Mutating a nanobody against the putative DNA-binding transcriptional regulator AlpA from Paraburkholderia

Target sequence: MDGYAKALEKRNRTINLDSDERLRIIDVLQVLKVSKSTFFDGIKSGRYPAADGRDGRMPFWRTSTIKPYARNAGGEQ

Starting nanobody, numbered sequentially rather than by an antibody scheme: QVQLVESGGGSVQAGGSLRLSCAASGSGLRLISMGWYRQAPGKQRELVAAINRDGSTKYADFVKGRFTISRDNAKNTVYLQMNSLKPEDTAVYYCKAAYIPDSGDPVGYSYWGQGTQVTVSS

Predicted structure:
């Protein structure tokens, strides 16, 4: 009964910022290496981009939108 | 509702310049950022430049100082001055405007223009 815990531990997928993807908020937080609250504050202030659109109720960001805000998608400082 | 009116596209020789404009109109919206994206046939739509309300900017790496984004907050208008144009800059350029409603989703909403063609011939 621990399949959800295993899936959460594996949610850290490789995201290719040169690809054409619609990123979910969890993907964006992973790429930018910020908390959800930091991200929302940044959107309000203009430091981070607002959602490009929505699939139903789920917001998305295109990879090209996020790429200029990412310091290093590979995890380096 | 928000309407975006783009202008300034067209054809130019390599090395030339164009200035794009995008005016946002609509009732009561306070835009947090505006920007420009481009899409060449068969390619992904990509950010060119963005500017927030305080004037801070982001540019795609391929811009390399050739383009300058600016805005007039009183008119909700964003401009893209494009200098030293190259054939690889040929694309449809889309205006984007983003806002956060006072009582709404913290990730905000974006409006998109219909696009304007920029063609750079060698």

All structures and binding outcomes here were computed, and none was measured.

Step 1. Together, p.Ile32Thr in CDR1 and p.Ile100Val in CDR3 were predicted to favor binding. Both isoleucines had rested against the target's helical Ile43, with Ile100 also reaching Lys44. Val100 kept the hydrophobic Ile43 contact, while Thr32 only grazed Lys44. These contacts did not explain the gain, but the pair became the current lead.

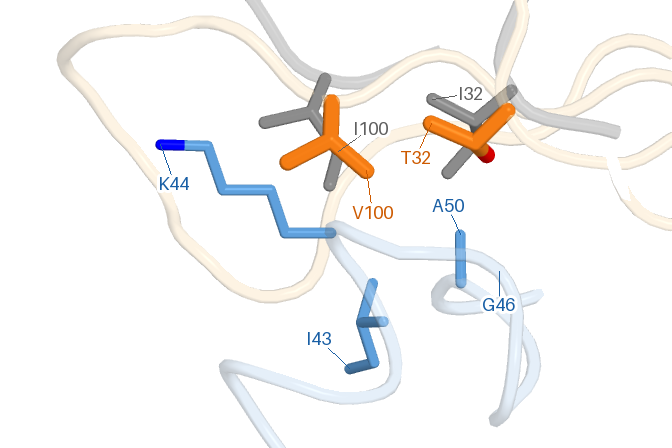
Mutations p.Ile32Thr and p.Ile100Val near target Ile43 and Lys44, with old side chains gray, new ones orange and target residues blue. In every panel, a dashed line is a polar contact in that particular model; the text goes by what most predictions agree on, which may be fewer bonds.

Step 2. In the model, p.Ser110Tyr in CDR3 appeared to compromise binding severely. Ser110 had hydrogen-bonded to the backbone of target Ala51 and touched Asp52. The variant could not be placed reliably, suggesting too little room for a ring.

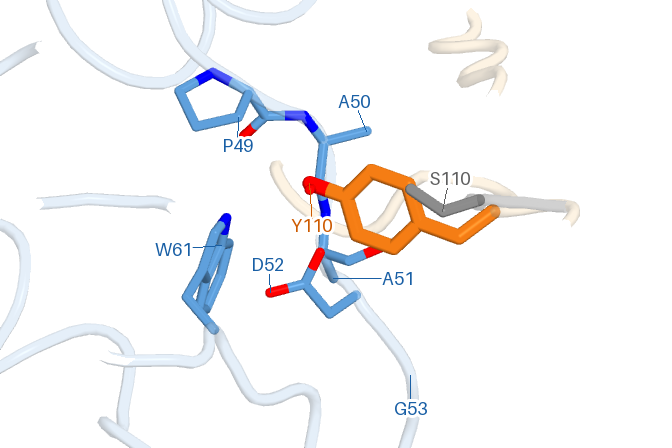
Mutation p.Ser110Tyr, overlaid on the earlier pose near target Ala51 and Asp52.

Step 3. The binder bearing p.Val100Thr and p.Val107Ile in CDR3 was predicted to fall far short of the current lead. The more polar Thr100 traded target Ile43 for Lys44. Ile107 still met target Phe40, Pro59 and Trp61, but lost valine's contacts with Ile43 and Ala51, including a backbone hydrogen bond to the latter. This hydrophobic patch may fit valine closely, though neither mutation was tested alone.

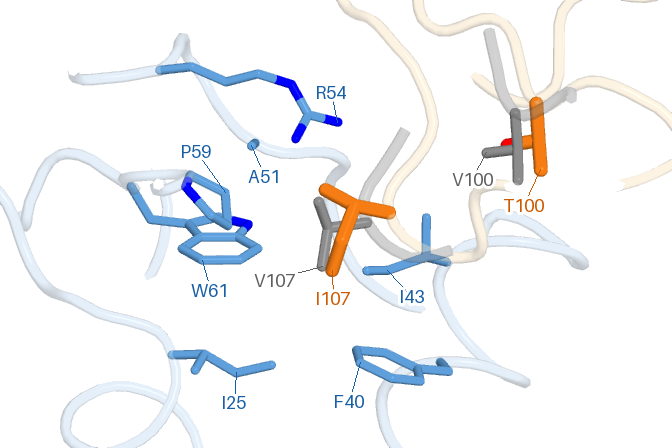
Mutations p.Val100Thr and p.Val107Ile near target Phe40, Ile43, Ala51 and Trp61.

Step 4. Introducing p.Asp105Glu and p.Pro106Val in CDR3 gave a decline in predicted binding. Val106 touched target Phe40 as proline had, but the longer Glu105 lost aspartate's salt bridge to target Arg54. Either that loss or a loop loosened by removing proline could have been responsible.

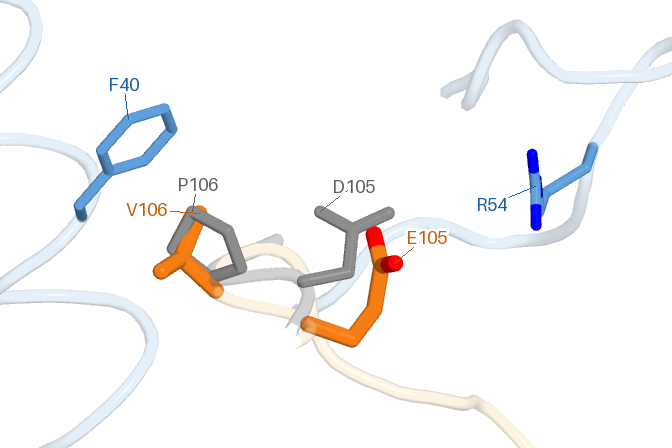
Mutations p.Asp105Glu and p.Pro106Val near target Phe40 and Arg54.

Step 5. In CDR2, p.Asn52Phe was unfavorable for predicted binding. Asn52 had touched target Gly46 and hydrogen-bonded to the backbone of Ser45. Phenylalanine lay against Gly46 and Arg47 but could not make that bond. The binder's framework residues Tyr37 and Trp112 also lost hydrogen bonds, so the ring may have disturbed the wider fit.

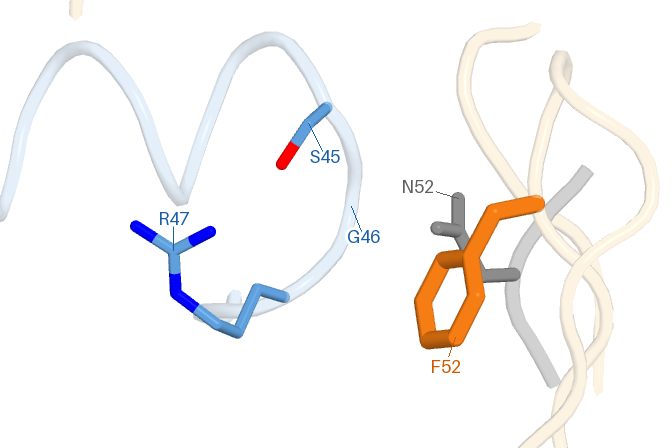
Mutation p.Asn52Phe beside target Ser45, Gly46 and Arg47.

Step 6. Combining p.Gly108Asp and p.Ser110Asn in CDR3 appeared to weaken modelled binding sharply. Asp108 formed a salt bridge with target Arg54 in place of glycine's backbone hydrogen bond, and Asn110 kept the bond to target Ala51. However, the binder's Asp105 lost its own bridge to Arg54, and its Val107 left target Ile43. The new charge pair seemed to displace existing contacts.

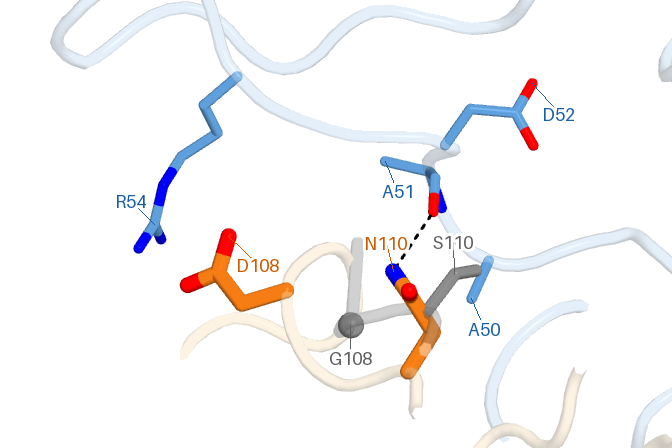
Mutations p.Gly108Asp and p.Ser110Asn near target Ala51, Asp52 and Arg54.

Step 7. With p.Asn52Gly and p.Tyr59Ile in CDR2, the binder was predicted to perform like the current lead, which was retained. Gly52 gave up the hydrogen bond to target Ser45, and position 59 lost a backbone bond to target Arg71. The binder's Arg53 and Asp54 gained backbone bonds to Ser45, perhaps compensating.

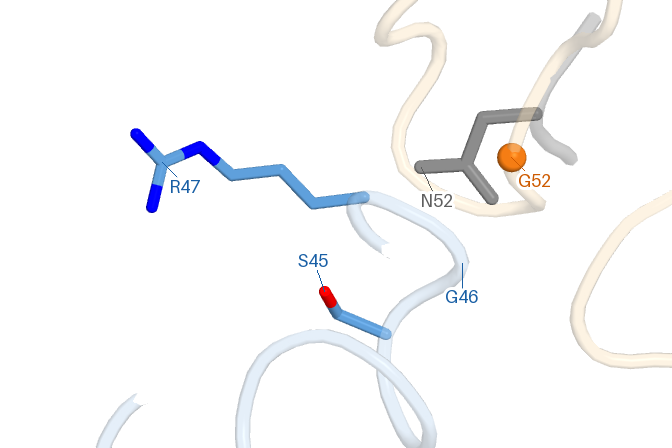
Mutation p.Asn52Gly beside target Ser45 and Gly46.

Step 8. Introducing p.Lys58Leu in CDR2 and p.Val100Ile in CDR3 lowered predicted binding. Leu58 added target Pro68 to lysine's contact with Tyr69, and Ile100 met target Ile43 as valine had. The contacts offered no clear reason for the decline.

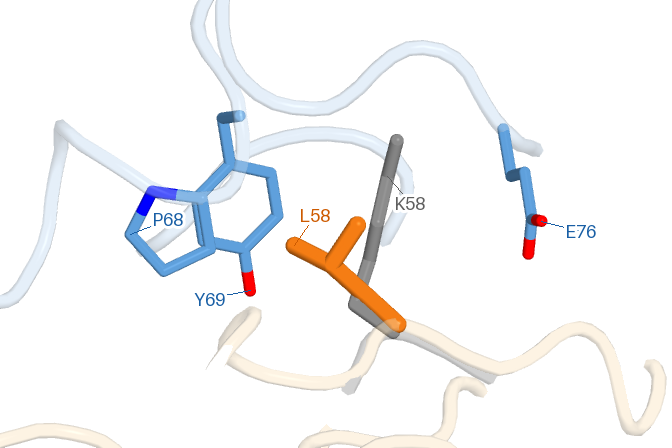
Mutation p.Lys58Leu near target Pro68 and Tyr69.

Step 9. Mutation p.Ser110Arg was strongly unfavorable for predicted binding. Although arginine might in principle pair with target Asp52, no dependable complex emerged. As with tyrosine, a large side chain probably could not fit where serine bonded to the backbone of target Ala51.

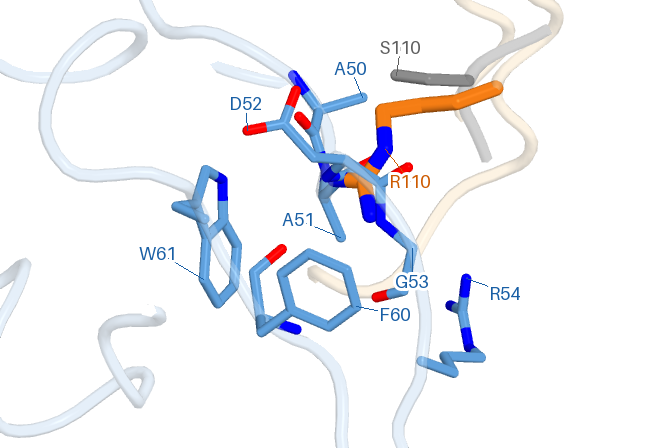
Mutation p.Ser110Arg, overlaid on the earlier pose near target Ala51 and Asp52.

Step 10. Computationally, p.Lys96His with p.Gly108Leu in CDR3 appeared to compromise binding badly. Lys96 had formed a salt bridge with target Asp52, and the Gly108 backbone had bonded to target Arg54. The variant's placement was too uncertain to assign contacts or divide the blame.

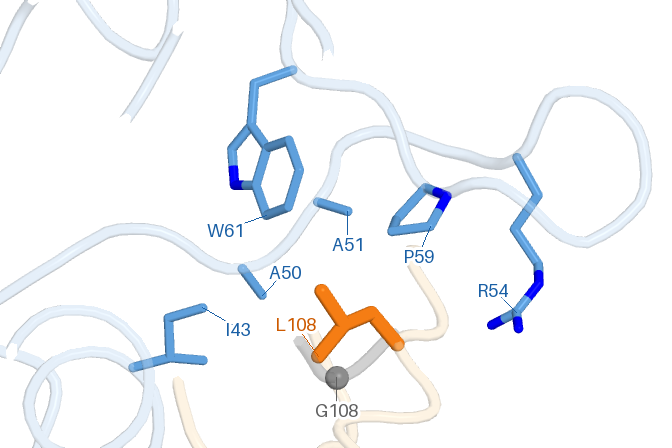
Mutation p.Gly108Leu near target Ala50, Ala51 and Arg54.

Step 11. The binder bearing p.Ala98Asn in CDR3 outperformed the current lead in prediction and replaced it. Alanine had only brushed target Ala50, whereas asparagine sat against it and hydrogen-bonded to its backbone. An amide plausibly suited this loop's available backbone groups. The binder's Ser110 and Lys58 also gained bonds, to target Ala50 and Pro68 respectively, although its Tyr37 and Trp112 lost theirs.

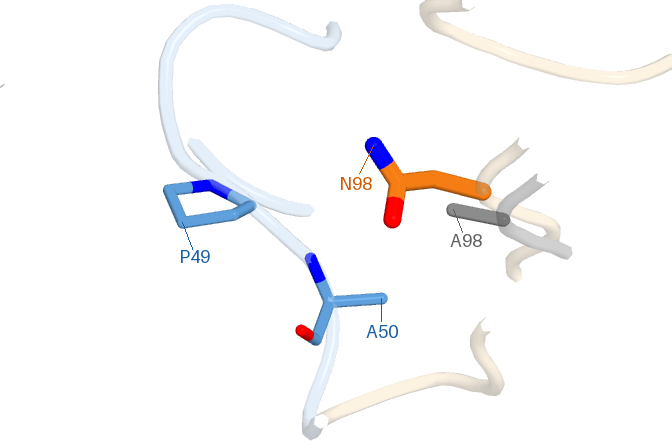
Mutation p.Ala98Asn beside target Pro49 and Ala50.

Step 12. Introducing p.Tyr109Arg in CDR3 caused a steep drop in predicted binding, with no trustworthy binding geometry. Tyrosine had lain against target Arg54, and the loss of an aromatic face, a good partner for arginine, may have mattered.

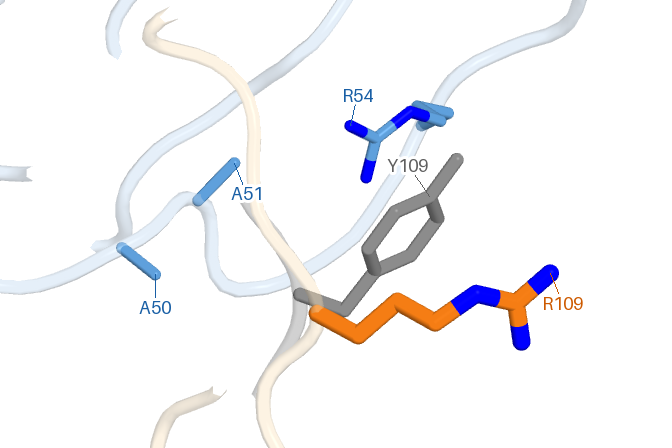
Mutation p.Tyr109Arg, overlaid on the earlier pose near target Arg54.

Step 13. Together, p.Ala50Leu in CDR2 and p.Lys96Leu in CDR3 were favorable for predicted binding and were carried forward. Leu50 offered a hydrophobic surface to target Tyr69, which alanine had scarcely reached, while the binder's Lys58 left that ring. Leu96 abandoned the salt bridge to target Asp52, but the binder's Trp112 now hydrogen-bonded to that residue, and its Tyr37 to the backbone of target Thr65. The bridge was thus dispensable in this combination.

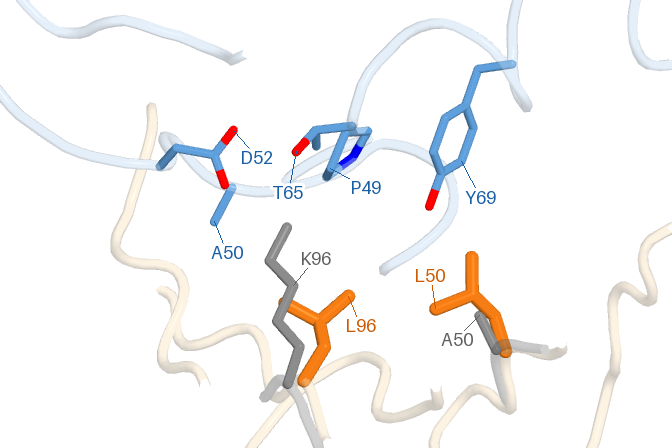
Mutations p.Ala50Leu and p.Lys96Leu near target Asp52, Thr65 and Tyr69.

Step 14. In the model, p.Leu29Phe in CDR1 with p.Leu50Ala appeared to impair binding. Position 29 had no lasting target contact before or after. Ala50 lost hold of target Tyr69, and the binder's Lys58 returned to it. This pointed to a contribution from Leu50, though an indirect effect of Phe29 remained possible.

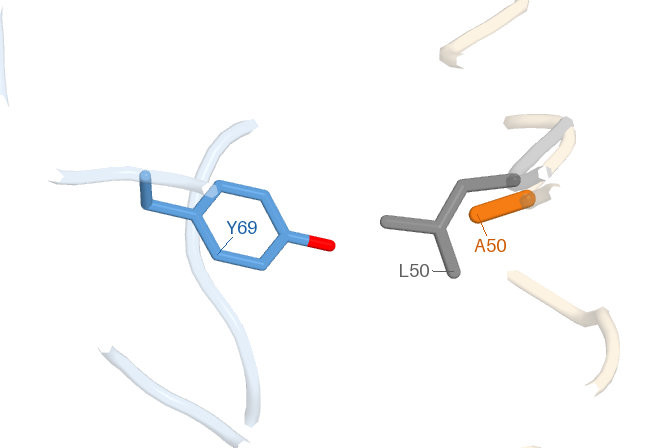
Mutation p.Leu50Ala near target Tyr69.

Step 15. The binder bearing p.Tyr109Glu was predicted to trail the current lead by a wide margin and could not be positioned with confidence. Since neither charge could replace tyrosine beside target Arg54, the ring probably mattered more than charge pairing.

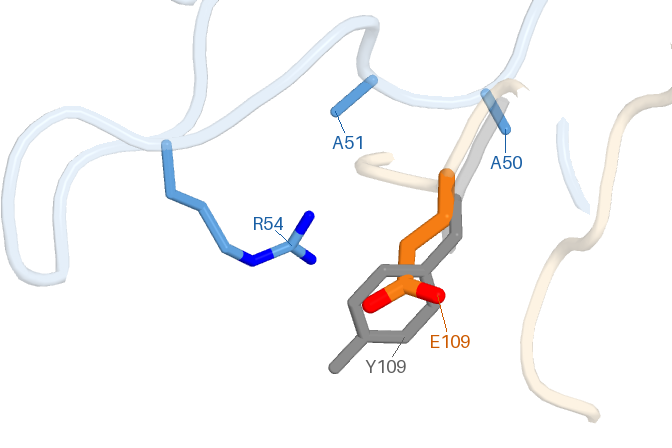
Mutation p.Tyr109Glu, overlaid on the earlier pose near target Arg54.

Step 16. Introducing p.Ser56Arg in CDR2 left predicted binding about level, and it was not kept. Serine had made no consistent contact, and arginine just skimmed target Ser45. The binder's Ser33 gained a bond to the backbone of target Gly46, perhaps offsetting the loss of Leu50's packing and Asn98's hydrogen bond.

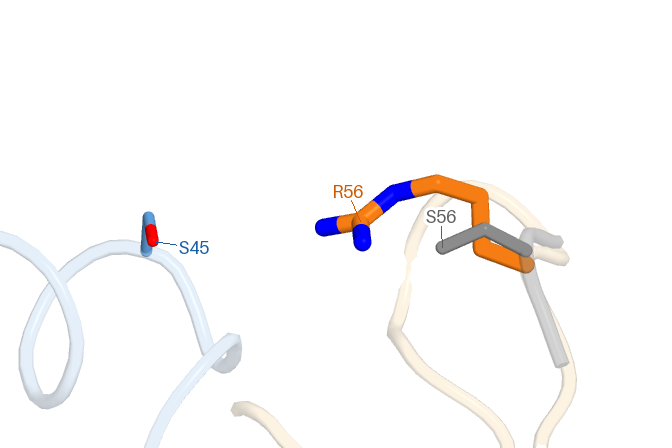
Mutation p.Ser56Arg near target Ser45.

Step 17. The pairing of p.Asn98Gly and p.Tyr109Asn was highly unfavorable for predicted binding. Gly98 lost the bond to target Ala50, and Asn109 left target Arg54, only brushing Ala50. The binder shifted, and its Leu50 and Ser110 lost their links to target Tyr69 and Ala51 respectively. Either mutation could have loosened the CDR3 anchor.

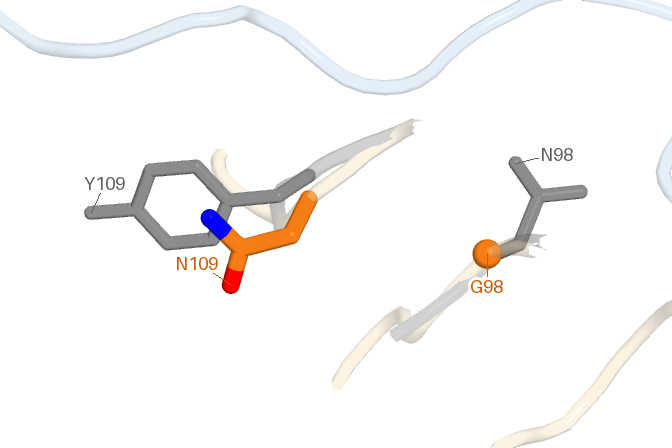
Mutations p.Asn98Gly and p.Tyr109Asn, with the old binder overlaid on the new pose and no target residue close enough to draw.

Step 18. In CDR2, p.Arg53Ser with p.Ser56Arg appeared neutral for modelled binding, so the current lead stood. Neither residue at position 53 engaged the target steadily, and Arg56 merely grazed target Arg47. The binder again gained the Ser33 bond and lost the Asn98 bond. Both mutated sites seemed peripheral.

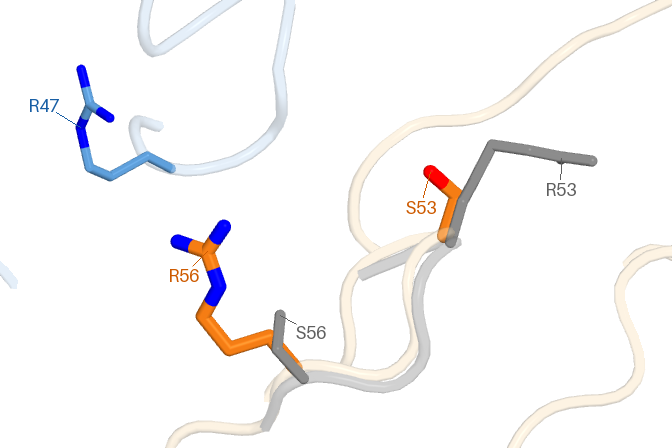
Mutations p.Arg53Ser and p.Ser56Arg near target Arg47.

Step 19. The binder bearing p.Gly108Ala was predicted to fare far worse than the current lead, with no reliable docked arrangement. A lone methyl group was enough. Consistent with the aspartate and leucine variants, bonding to target Arg54 through this backbone may require glycine's small size or unusual backbone angles.

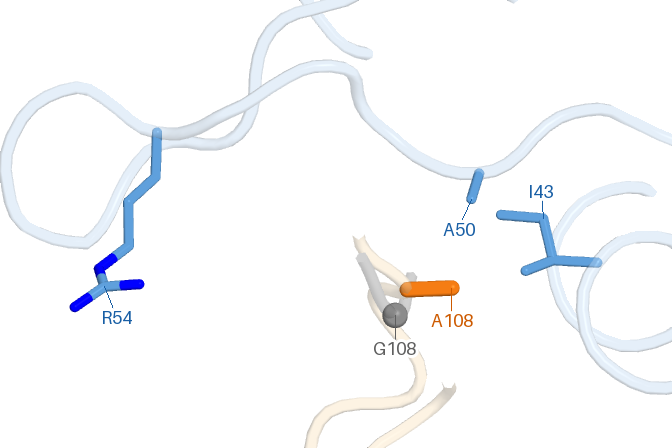
Mutation p.Gly108Ala near target Ile43, Ala50 and Arg54.

The best design overall came from step 13 and carried p.Ile32Thr, p.Ala50Leu, p.Lys96Leu, p.Ala98Asn and p.Ile100Val. Its interface was modelled with confidence, and its predicted binding was far better than the starting nanobody's.

Final sequence: QVQLVESGGGSVQAGGSLRLSCAASGSGLRLTSMGWYRQAPGKQRELVALINRDGSTKYADFVKGRFTISRDNAKNTVYLQMNSLKPEDTAVYYCLANYVPDSGDPVGYSYWGQGTQVTVSS

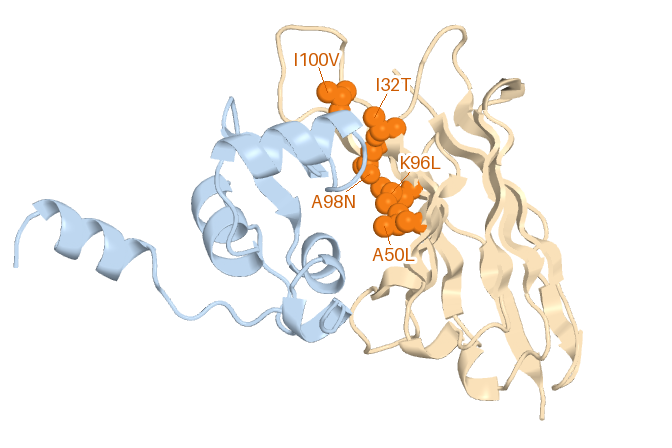
The final complex, with the target pale blue, the binder pale orange and side chains differing from the start as orange spheres.

The predictions favored a closely fitted CDR3. The binder's Val107 met the target's hydrophobic patch of Phe40, Ile43, Pro59 and Trp61, supported by compact, nonpolar Val100 and Pro106. Target Arg54 was best served by a short acid at binder position 105, glycine at 108 and an aromatic ring at 109. The backbone of target Ala50 and Ala51 suited small hydrogen-bonding side chains, supplied by Asn98 and Ser110.

Outside CDR3, the models favored hydrophobic Leu50 against target Tyr69, with the binder's Asn52 and Lys58 bonding to the backbones of target Ser45 and Pro68. Framework residues Tyr37, Gln44 and Trp112 added hydrogen bonds, while binder positions 53 and 56 tolerated change. The predictions argued against any side chain at 108, bulk at 110, phenylalanine at 52, and giving up Tyr109 for a charged residue.